# Tuning an antibody Fv against the toxin RelE

The target, addiction module toxin RelE from Desulfitobacteriaceae: MRFYKGWNIIKIKYKNKKIQKQCTDYCLAKKDFGVQVAEKLFSLIEFINNACNLNDVAVIPTHHLHPLHGARNGEFSLDLGRRLGWRLIVIPLNDEGNKWDTNDISIIYKSTSVILVLEVSNHYE

The starting antibody Fv: VH: QVQLVQSGAEVAKPGTSVKLSCKASGYFFKYPVMQWVKQRPGQGLEWIGTIVMGRGLTGYAQKFQGKATLTADKSSKTVYMHLSSLASEDSAVYYCARTLNIQQMTFEYWGQGTSVTVSS VL: DIVMTQSHLSMSTSLGDPVSITCKASQDVEDEVAWYQQKPGQSPRRLIYSADLRVIGVPDRFTGSGAGTDFTFTISSVQAEDLAVYYCQQSYSMPLTFGGGTKLEIK

The two are predicted to dock like this:
Amino acid sequence: MRFYKGWNIIKIKYKNKKIQKQCTDYCLAKKDFGVQVAEKLFSLIEFINNACNLNDVAVIPTHHLHPLHGARNGEFSLDLGRRLGWRLIVIPLNDEGNKWDTNDISIIYKSTSVILVLEVSNHYE
Amino acid sequence: QVQLVQSGAEVAKPGTSVKLSCKASGYFFKYPVMQWVKQRPGQGLEWIGTIVMGRGLTGYAQKFQGKATLTADKSSKTVYMHLSSLASEDSAVYYCARTLNIQQMTFEYWGQGTSVTVSS
Amino acid sequence: DIVMTQSHLSMSTSLGDPVSITCKASQDVEDEVAWYQQKPGQSPRRLIYSADLRVIGVPDRFTGSGAGTDFTFTISSVQAEDLAVYYCQQSYSMPLTFGGGTKLEIK
């Protein structure tokens, strides 16, 4: 979606239609993830939609925004409830629509205007 | 469940103004994105504007700039639409709607509508 | 502004028959089109978003397709309760715009 000029909103893209539907249809999210995870997911998306950049997201400890490593280099995790074990996995994109070449987290968080949502994942179950 | 409850019908004279309200309730959301839509009798849907409560961002269709003003009260999860300089063409049903995803501003939940009648 | 054109103001069909409603965008909107049903005396209801994603709880007979500028909303077997006006809407760019609506009448 293209916003009015001066609306500094992080654009969210989705890897595929399945993930897009899970993150944009609350009733489906409840069916697929249960009510508690669905509420955390939609609250997080709501927070991102009101953020100017990823720094705004990162300074909230319960979000636990952090980079992943190894085979998942360039991917970042956001918590969907500390006790629930669910995470939102995203790729911050540079101005060219690619993963950032830098490892400087402060540059990535300040300068990312587009994120790609990869999955809603349960790492602990 | 998500509910949008709009204020009651308005009857107003030309040249006056009205303020409509829309209160959101249901599952947890702190910073709703709210939309307003006009529908004249027997006519289609017209988008009026959007308010992003958390940032205070507003955006309007060109036709409604200067006509409609959107404001919000975050604590009560209520949005308001002020319509100024009322004329006969402003007689319509006005819907509020909620968007869960600002990235795809579709109208996911709708209020019941508020009828505004402008008569001389 | 992106103009959404529904070429038919109304369509008549028989119970059980298929019907397709078209919507043309004045420029490329990718897949960012939604479809709404408004029954007489009711608020609109979203049925389809992202061109082809059905909202959960919407019957399987309702489908959407298309990309770019040409979009189609199909009811595979029309039921009596499908009497309504159907609107397309683009979410690609602000300002948001609706099609003019297509009224479905049942013979």

The target site includes an N-terminal stretch with hydrophobic Met1, Phe3, Tyr4 and Trp7, a short strand at Lys11 and Ile12, and helices bearing Lys17, Thr24, Leu28, Phe42 and Asn49. Binder residues are always labelled heavy or light, and all others belong to the target. Numbering runs sequentially along each chain, without an antibody scheme.

All structures and shifts in binding are computed, and none has been checked by measurement. Each step is compared with the working design, the best so far.

## 1. Heavy Q103L and light S50E

Do heavy Q103L and light S50E make this binder stickier to the target?

Prediction: No, less sticky. Heavy Gln103 hydrogen-bonds to target Asn49 and the backbone of Ile10 and Ile12. Leucine fits against the strand, but its side chain cannot form these bonds, a likely cost. Light Glu50 also loses a backbone bond to Lys17, so either change may contribute.

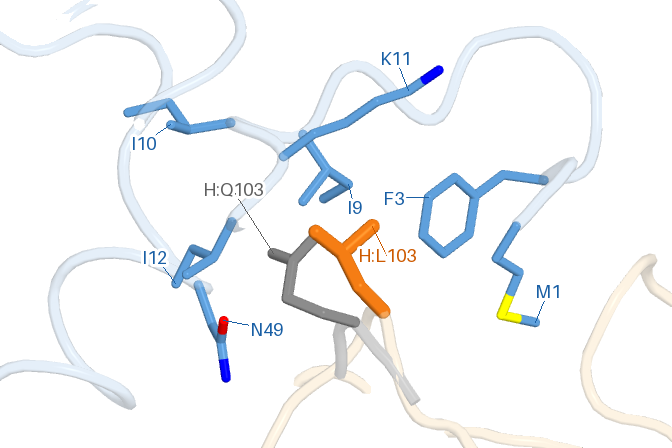
Heavy Q103L near target Ile10, Ile12 and Asn49, with the old side chain gray, the new one orange and target residues blue. These views use one predicted model apiece and draw its polar contacts as dashes; the text counts only contacts that most of the models share.

## 2. Heavy T58I and Q103N

How do heavy T58I and Q103N affect the thermodynamic favourability of binding?

Prediction: It goes up. Heavy Asn103 keeps glutamine's hydrogen bonds with a shorter side chain, which may cost less to hold still. Heavy Ile58, like threonine, only grazes Trp7. The contacts do not show which change helps, and both enter the working design.

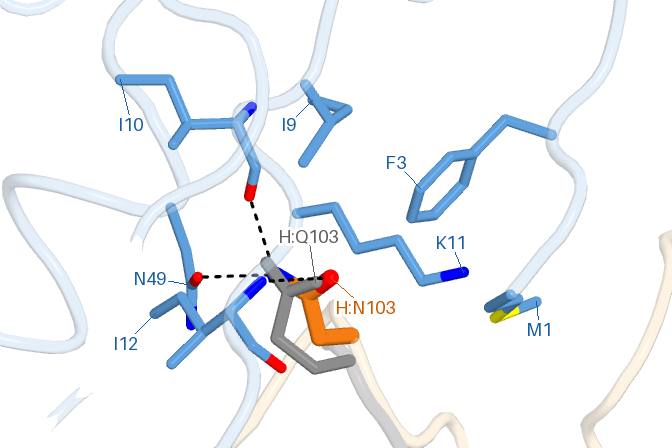
Heavy Q103N beside target Ile10, Lys11, Ile12 and Asn49.

## 3. Heavy Y31L and V52I

What do heavy Y31L and V52I do to complex formation?

Prediction: They leave it about the same. Heavy Leu31 trades tyrosine's packing against Glu46 and Asn50 for a backbone hydrogen bond to Glu46. Heavy Ile52 covers Trp7 as valine does, preserving a hydrophobic contact. Neither is kept.

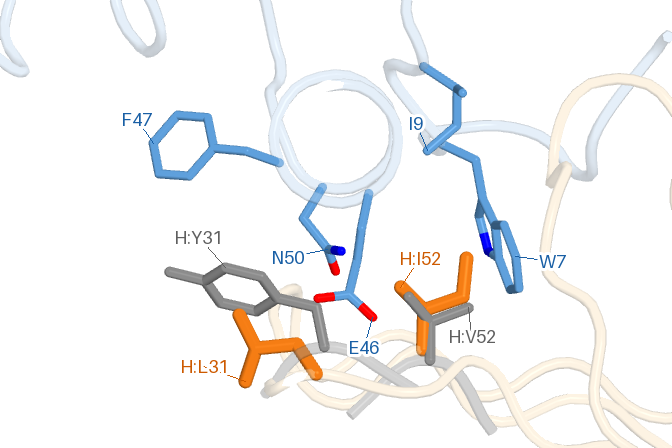
Heavy Y31L and V52I with target Trp7, Glu46 and Asn50.

## 4. Heavy I102T and light L53D

Is the binder stickier with heavy I102T and light L53D?

Prediction: No, far less sticky. Heavy Thr102 gains a hydrogen bond to Asn49 but loses Ile9, and neighbouring heavy Asn103 loses two bonds. Light Asp53 forms salt bridges with Lys17 and Lys21, while light Tyr49 loses its bond to Thr24. The new polar contacts apparently cannot repay the removal of two hydrophobic side chains.

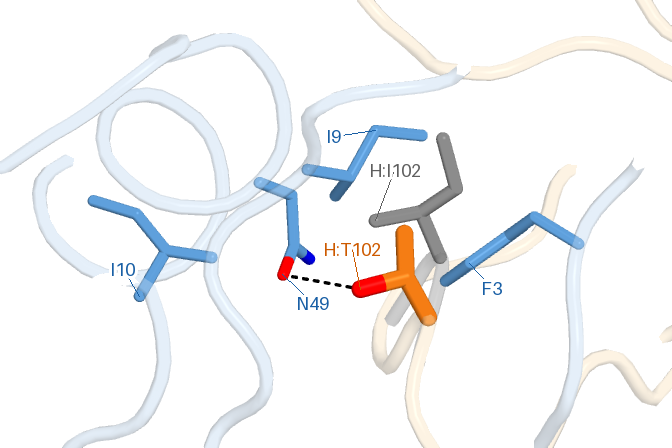
Heavy I102T among target Phe3, Ile9 and Asn49.

## 5. Heavy L100F and light Y49H

How does the favourability of binding respond to heavy L100F and light Y49H?

Prediction: It goes down. Heavy Leu100 rests against Phe42, whereas the bulkier phenylalanine finds no lasting contact. Light Tyr49 both touches and hydrogen-bonds to Thr24, which the shorter histidine hardly reaches. Either loss could explain the decline.

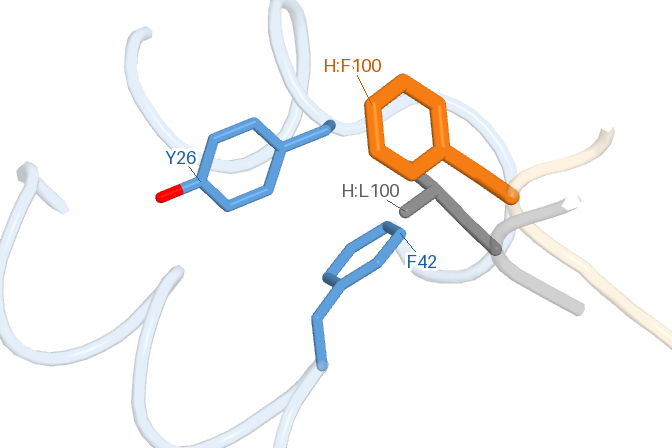
Heavy L100F with target Tyr26 and Phe42.

## 6. Light E32H and Y92V

What happens to complex formation with light E32H and Y92V?

Prediction: It is essentially unaffected. Light Glu32 only brushes Met1, so histidine has little to lose. Light Val92 retains tyrosine's bond to Arg2, which joins the two backbones and needs no aromatic ring. The working design stays as it is.

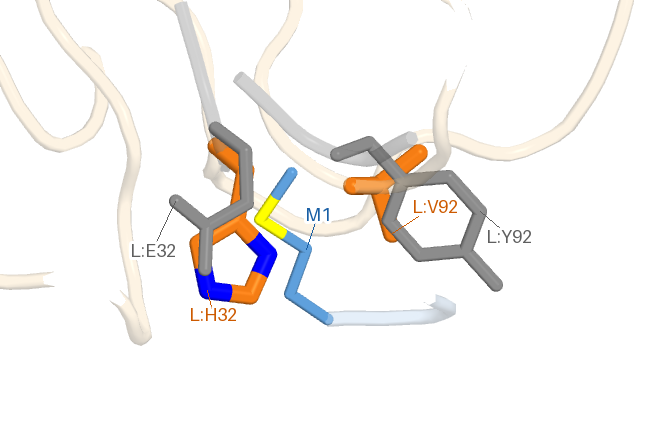
Light Y92V and E32H with target Met1.

## 7. Heavy F28I and light Y92K

Do heavy F28I and light Y92K make the binder stickier?

Prediction: No, about equally sticky. Heavy Ile28 keeps Tyr26 but gives up Glu39, Phe42 and Ser43. Heavy Phe29 picks up the latter two, perhaps compensating. Light Lys92 preserves the backbone bond to Arg2, though it puts a positive charge near target Lys11. Neither change is adopted.

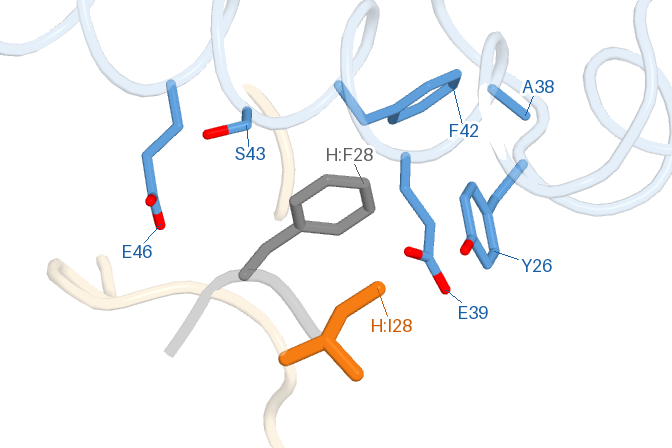
Heavy F28I near target Tyr26, Glu39, Phe42 and Ser43.

## 8. Heavy G54N and light L96M

How is the favourability of binding affected by heavy G54N and light L96M?

Prediction: It stays about level. Heavy Asn54 leans on Asn50, which glycine scarcely meets, and light Met96 remains as marginal to Met1 as leucine. Elsewhere, two new hydrogen bonds may be offset by heavy Met105 leaving Phe3. The pair is set aside.

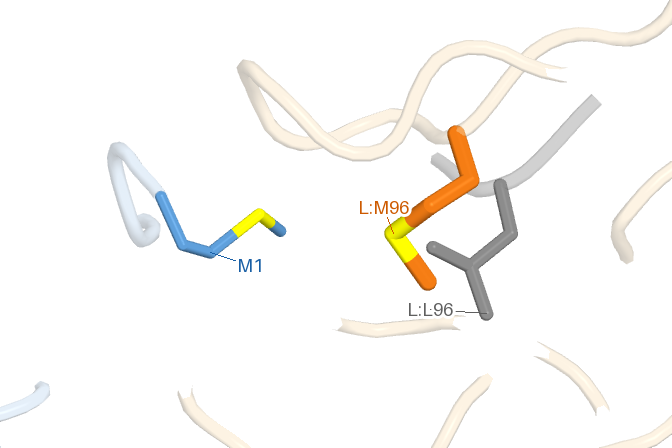
Light L96M beside target Met1.

## 9. Heavy M105I and light M94E

How does complex formation fare with heavy M105I and light M94E?

Prediction: It is disfavoured. Light Met94 contacts Met1, Phe3, Tyr4 and Trp7 and bonds to the Arg2 backbone. Glutamate retains only Phe3, probably because a charge suits this hydrophobic patch poorly. Heavy Ile105 also loses Met1 and may share the responsibility.

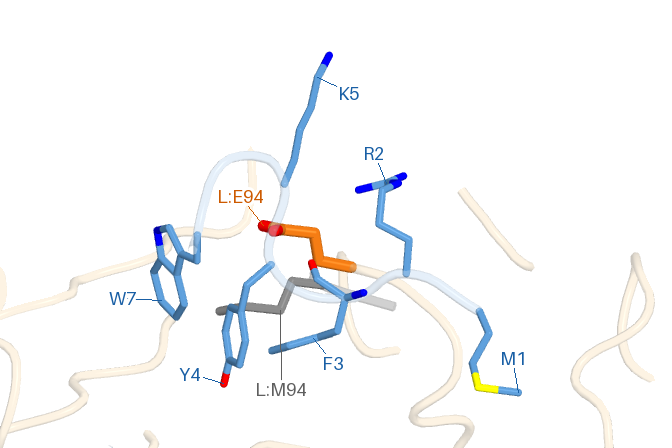
Light M94E among target Met1, Phe3, Tyr4 and Trp7.

## 10. Heavy F28Y and T99S

Do heavy F28Y and T99S give a stickier binder?

Prediction: Yes, stickier. The direct contacts do not explain it: heavy Tyr28 loses phenylalanine's packing, and heavy position 99 has no stable target contact before or after. Nearby, heavy Phe29, Leu100 and Asn101 gain contacts with target Phe42, Thr24 and Asn49 respectively, so the loops may settle differently. Both changes are carried forward.

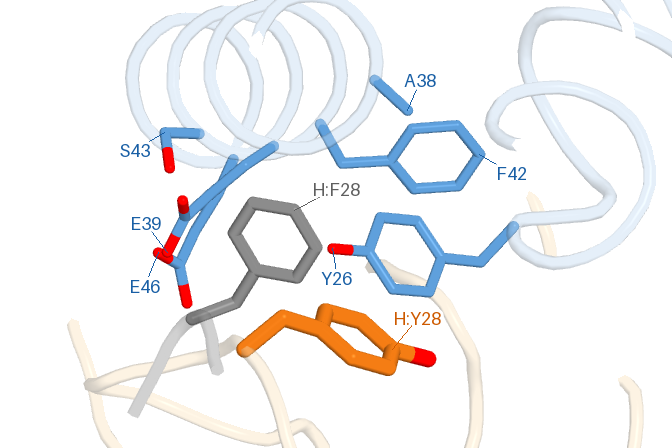
Heavy F28Y with target Tyr26, Glu39, Phe42 and Ser43.

## 11. Heavy L57F and light E32I

What do heavy L57F and light E32I do to the favourability of binding?

Prediction: It falls. Heavy Phe57 reaches Tyr4 as well as Trp7, but heavy Trp47 and heavy Tyr60 lose their hold on Tyr4, and light Met94 loses its bond to Arg2. The larger ring may displace this target segment. Light Ile32 gives up only a faint contact with Met1.

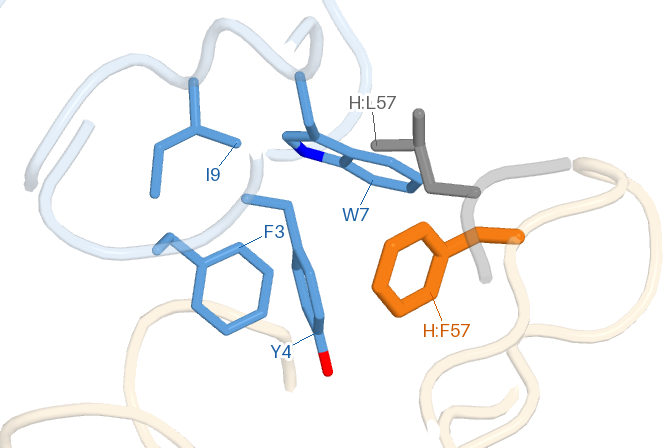
Heavy L57F near target Tyr4 and Trp7.

## 12. Heavy N101D and light Y49L

What is the effect of heavy N101D and light Y49L on complex formation?

Prediction: It is strongly disfavoured. Heavy Asp101 adds a hydrogen bond to Asn49 but brings a charge with no salt bridge to offset it. Light Leu49, lacking tyrosine's ring and hydroxyl, loses Thr24 entirely. Both are plausible costs.

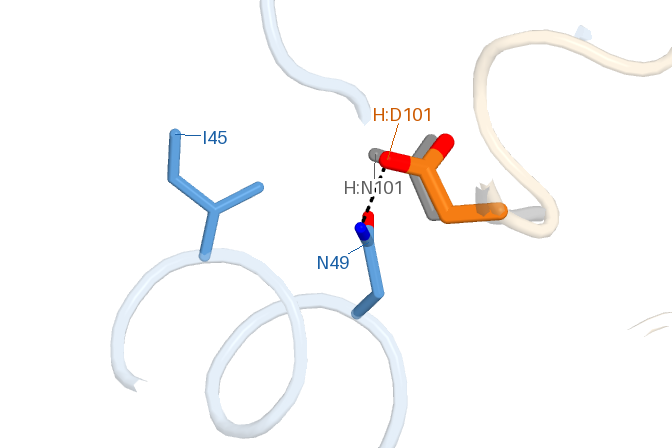
Heavy N101D beside target Ile45 and Asn49.

## 13. Heavy I102L and light S91D

Is the binder any stickier with heavy I102L and light S91D?

Prediction: No, about as sticky. Heavy Leu102 still contacts Phe3, Trp7 and Ile9, while light Asp91 just skims Met1. Heavy Asn103 loses the same two bonds as in step 4, suggesting that their loss alone does not explain that large drop. The working design is unchanged.

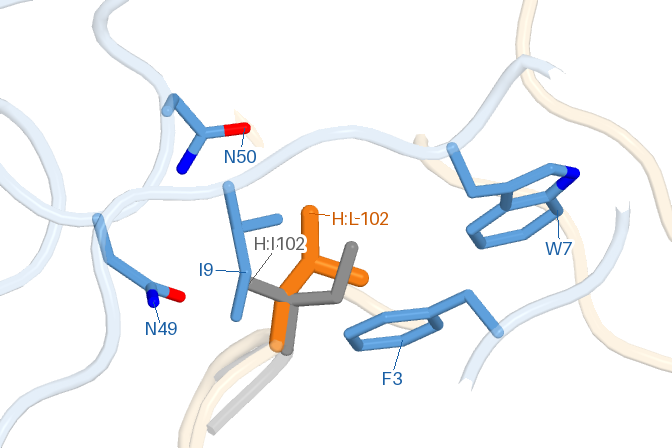
Heavy I102L among target Phe3, Trp7, Ile9 and Asn49.

## 14. Heavy N101I and light L96A

How do heavy N101I and light L96A affect the favourability of binding?

Prediction: It goes down. Heavy Ile101 moves from Asn49 to Thr24 and Ile45, while other residues in its loop lose contacts with Thr24, Trp7 and Phe3. This rearrangement may be the cost. Light position 96 has no lasting target contact either way, though alanine could weaken packing within the antibody.

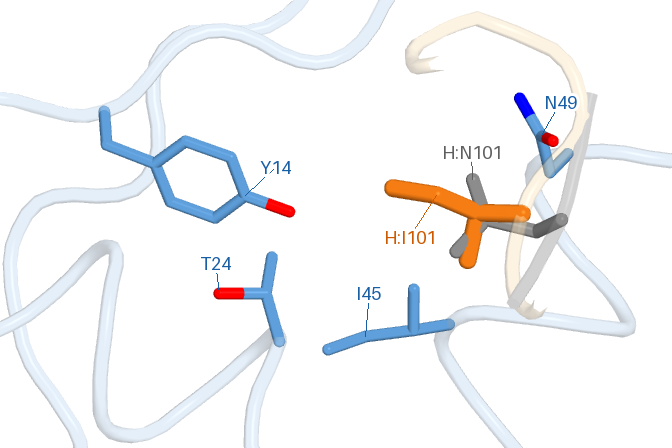
Heavy N101I with target Thr24, Ile45 and Asn49.

## 15. Heavy Y27N and light I56F

What do heavy Y27N and light I56F mean for complex formation?

Prediction: It is favoured. Light Phe56 keeps the backbone bond to Asp25 and lies against Cys27, Leu28 and Lys31, whose nonpolar surfaces plausibly suit a broad ring. Heavy Asn27 releases Tyr26, while heavy Tyr28 gains Phe42 and a backbone bond to Ser43. Either region may supply the gain, and both changes are kept.

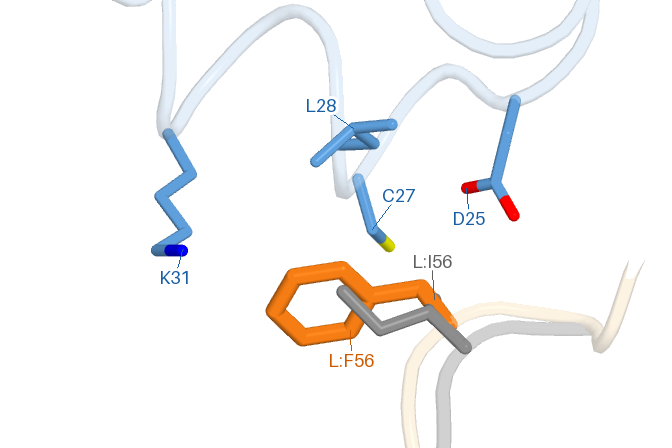
Light I56F near target Asp25, Cys27, Leu28 and Lys31.

## What does this target want from a binder?

The best design overall: VH: QVQLVQSGAEVAKPGTSVKLSCKASGNYFKYPVMQWVKQRPGQGLEWIGTIVMGRGLIGYAQKFQGKATLTADKSSKTVYMHLSSLASEDSAVYYCARSLNINQMTFEYWGQGTSVTVSS VL: DIVMTQSHLSMSTSLGDPVSITCKASQDVEDEVAWYQQKPGQSPRRLIYSADLRVFGVPDRFTGSGAGTDFTFTISSVQAEDLAVYYCQQSYSMPLTFGGGTKLEIK

It carries heavy Y27N, F28Y, T58I, T99S and Q103N with light I56F. It is predicted to bind far better than the start, with a confidently modelled interface.

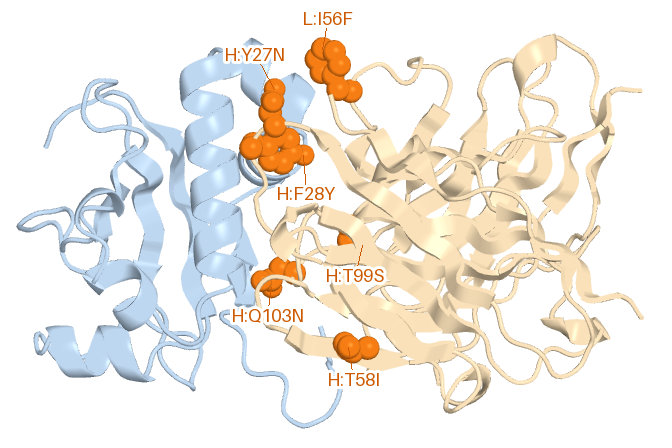
The final complex, with the target pale blue, the binder pale orange and side chains that differ from the start as orange spheres.

Because the changes come in pairs, preferences at single positions are inferences. The predictions favour hydrophobic cover for the target's N-terminal patch: isoleucine or leucine at heavy 102, methionine at heavy 105 and light 94, and leucine at heavy 57. Alongside it they favour neutral amides, with heavy Asn103 bonding to the target backbone and heavy Asn101 against Asn49.

Along the helices, they favour light Tyr49 at Thr24, heavy Leu100 and heavy Tyr28 at Phe42, and light Phe56 at Leu28. Light 92, which bonds through its backbone, appears to accept varied side chains.

The predictions argue against making the hydrophobic contacts polar or charged, replacing those amides with aliphatic or acidic groups, shortening light Tyr49, or putting phenylalanine at heavy 57 or 100.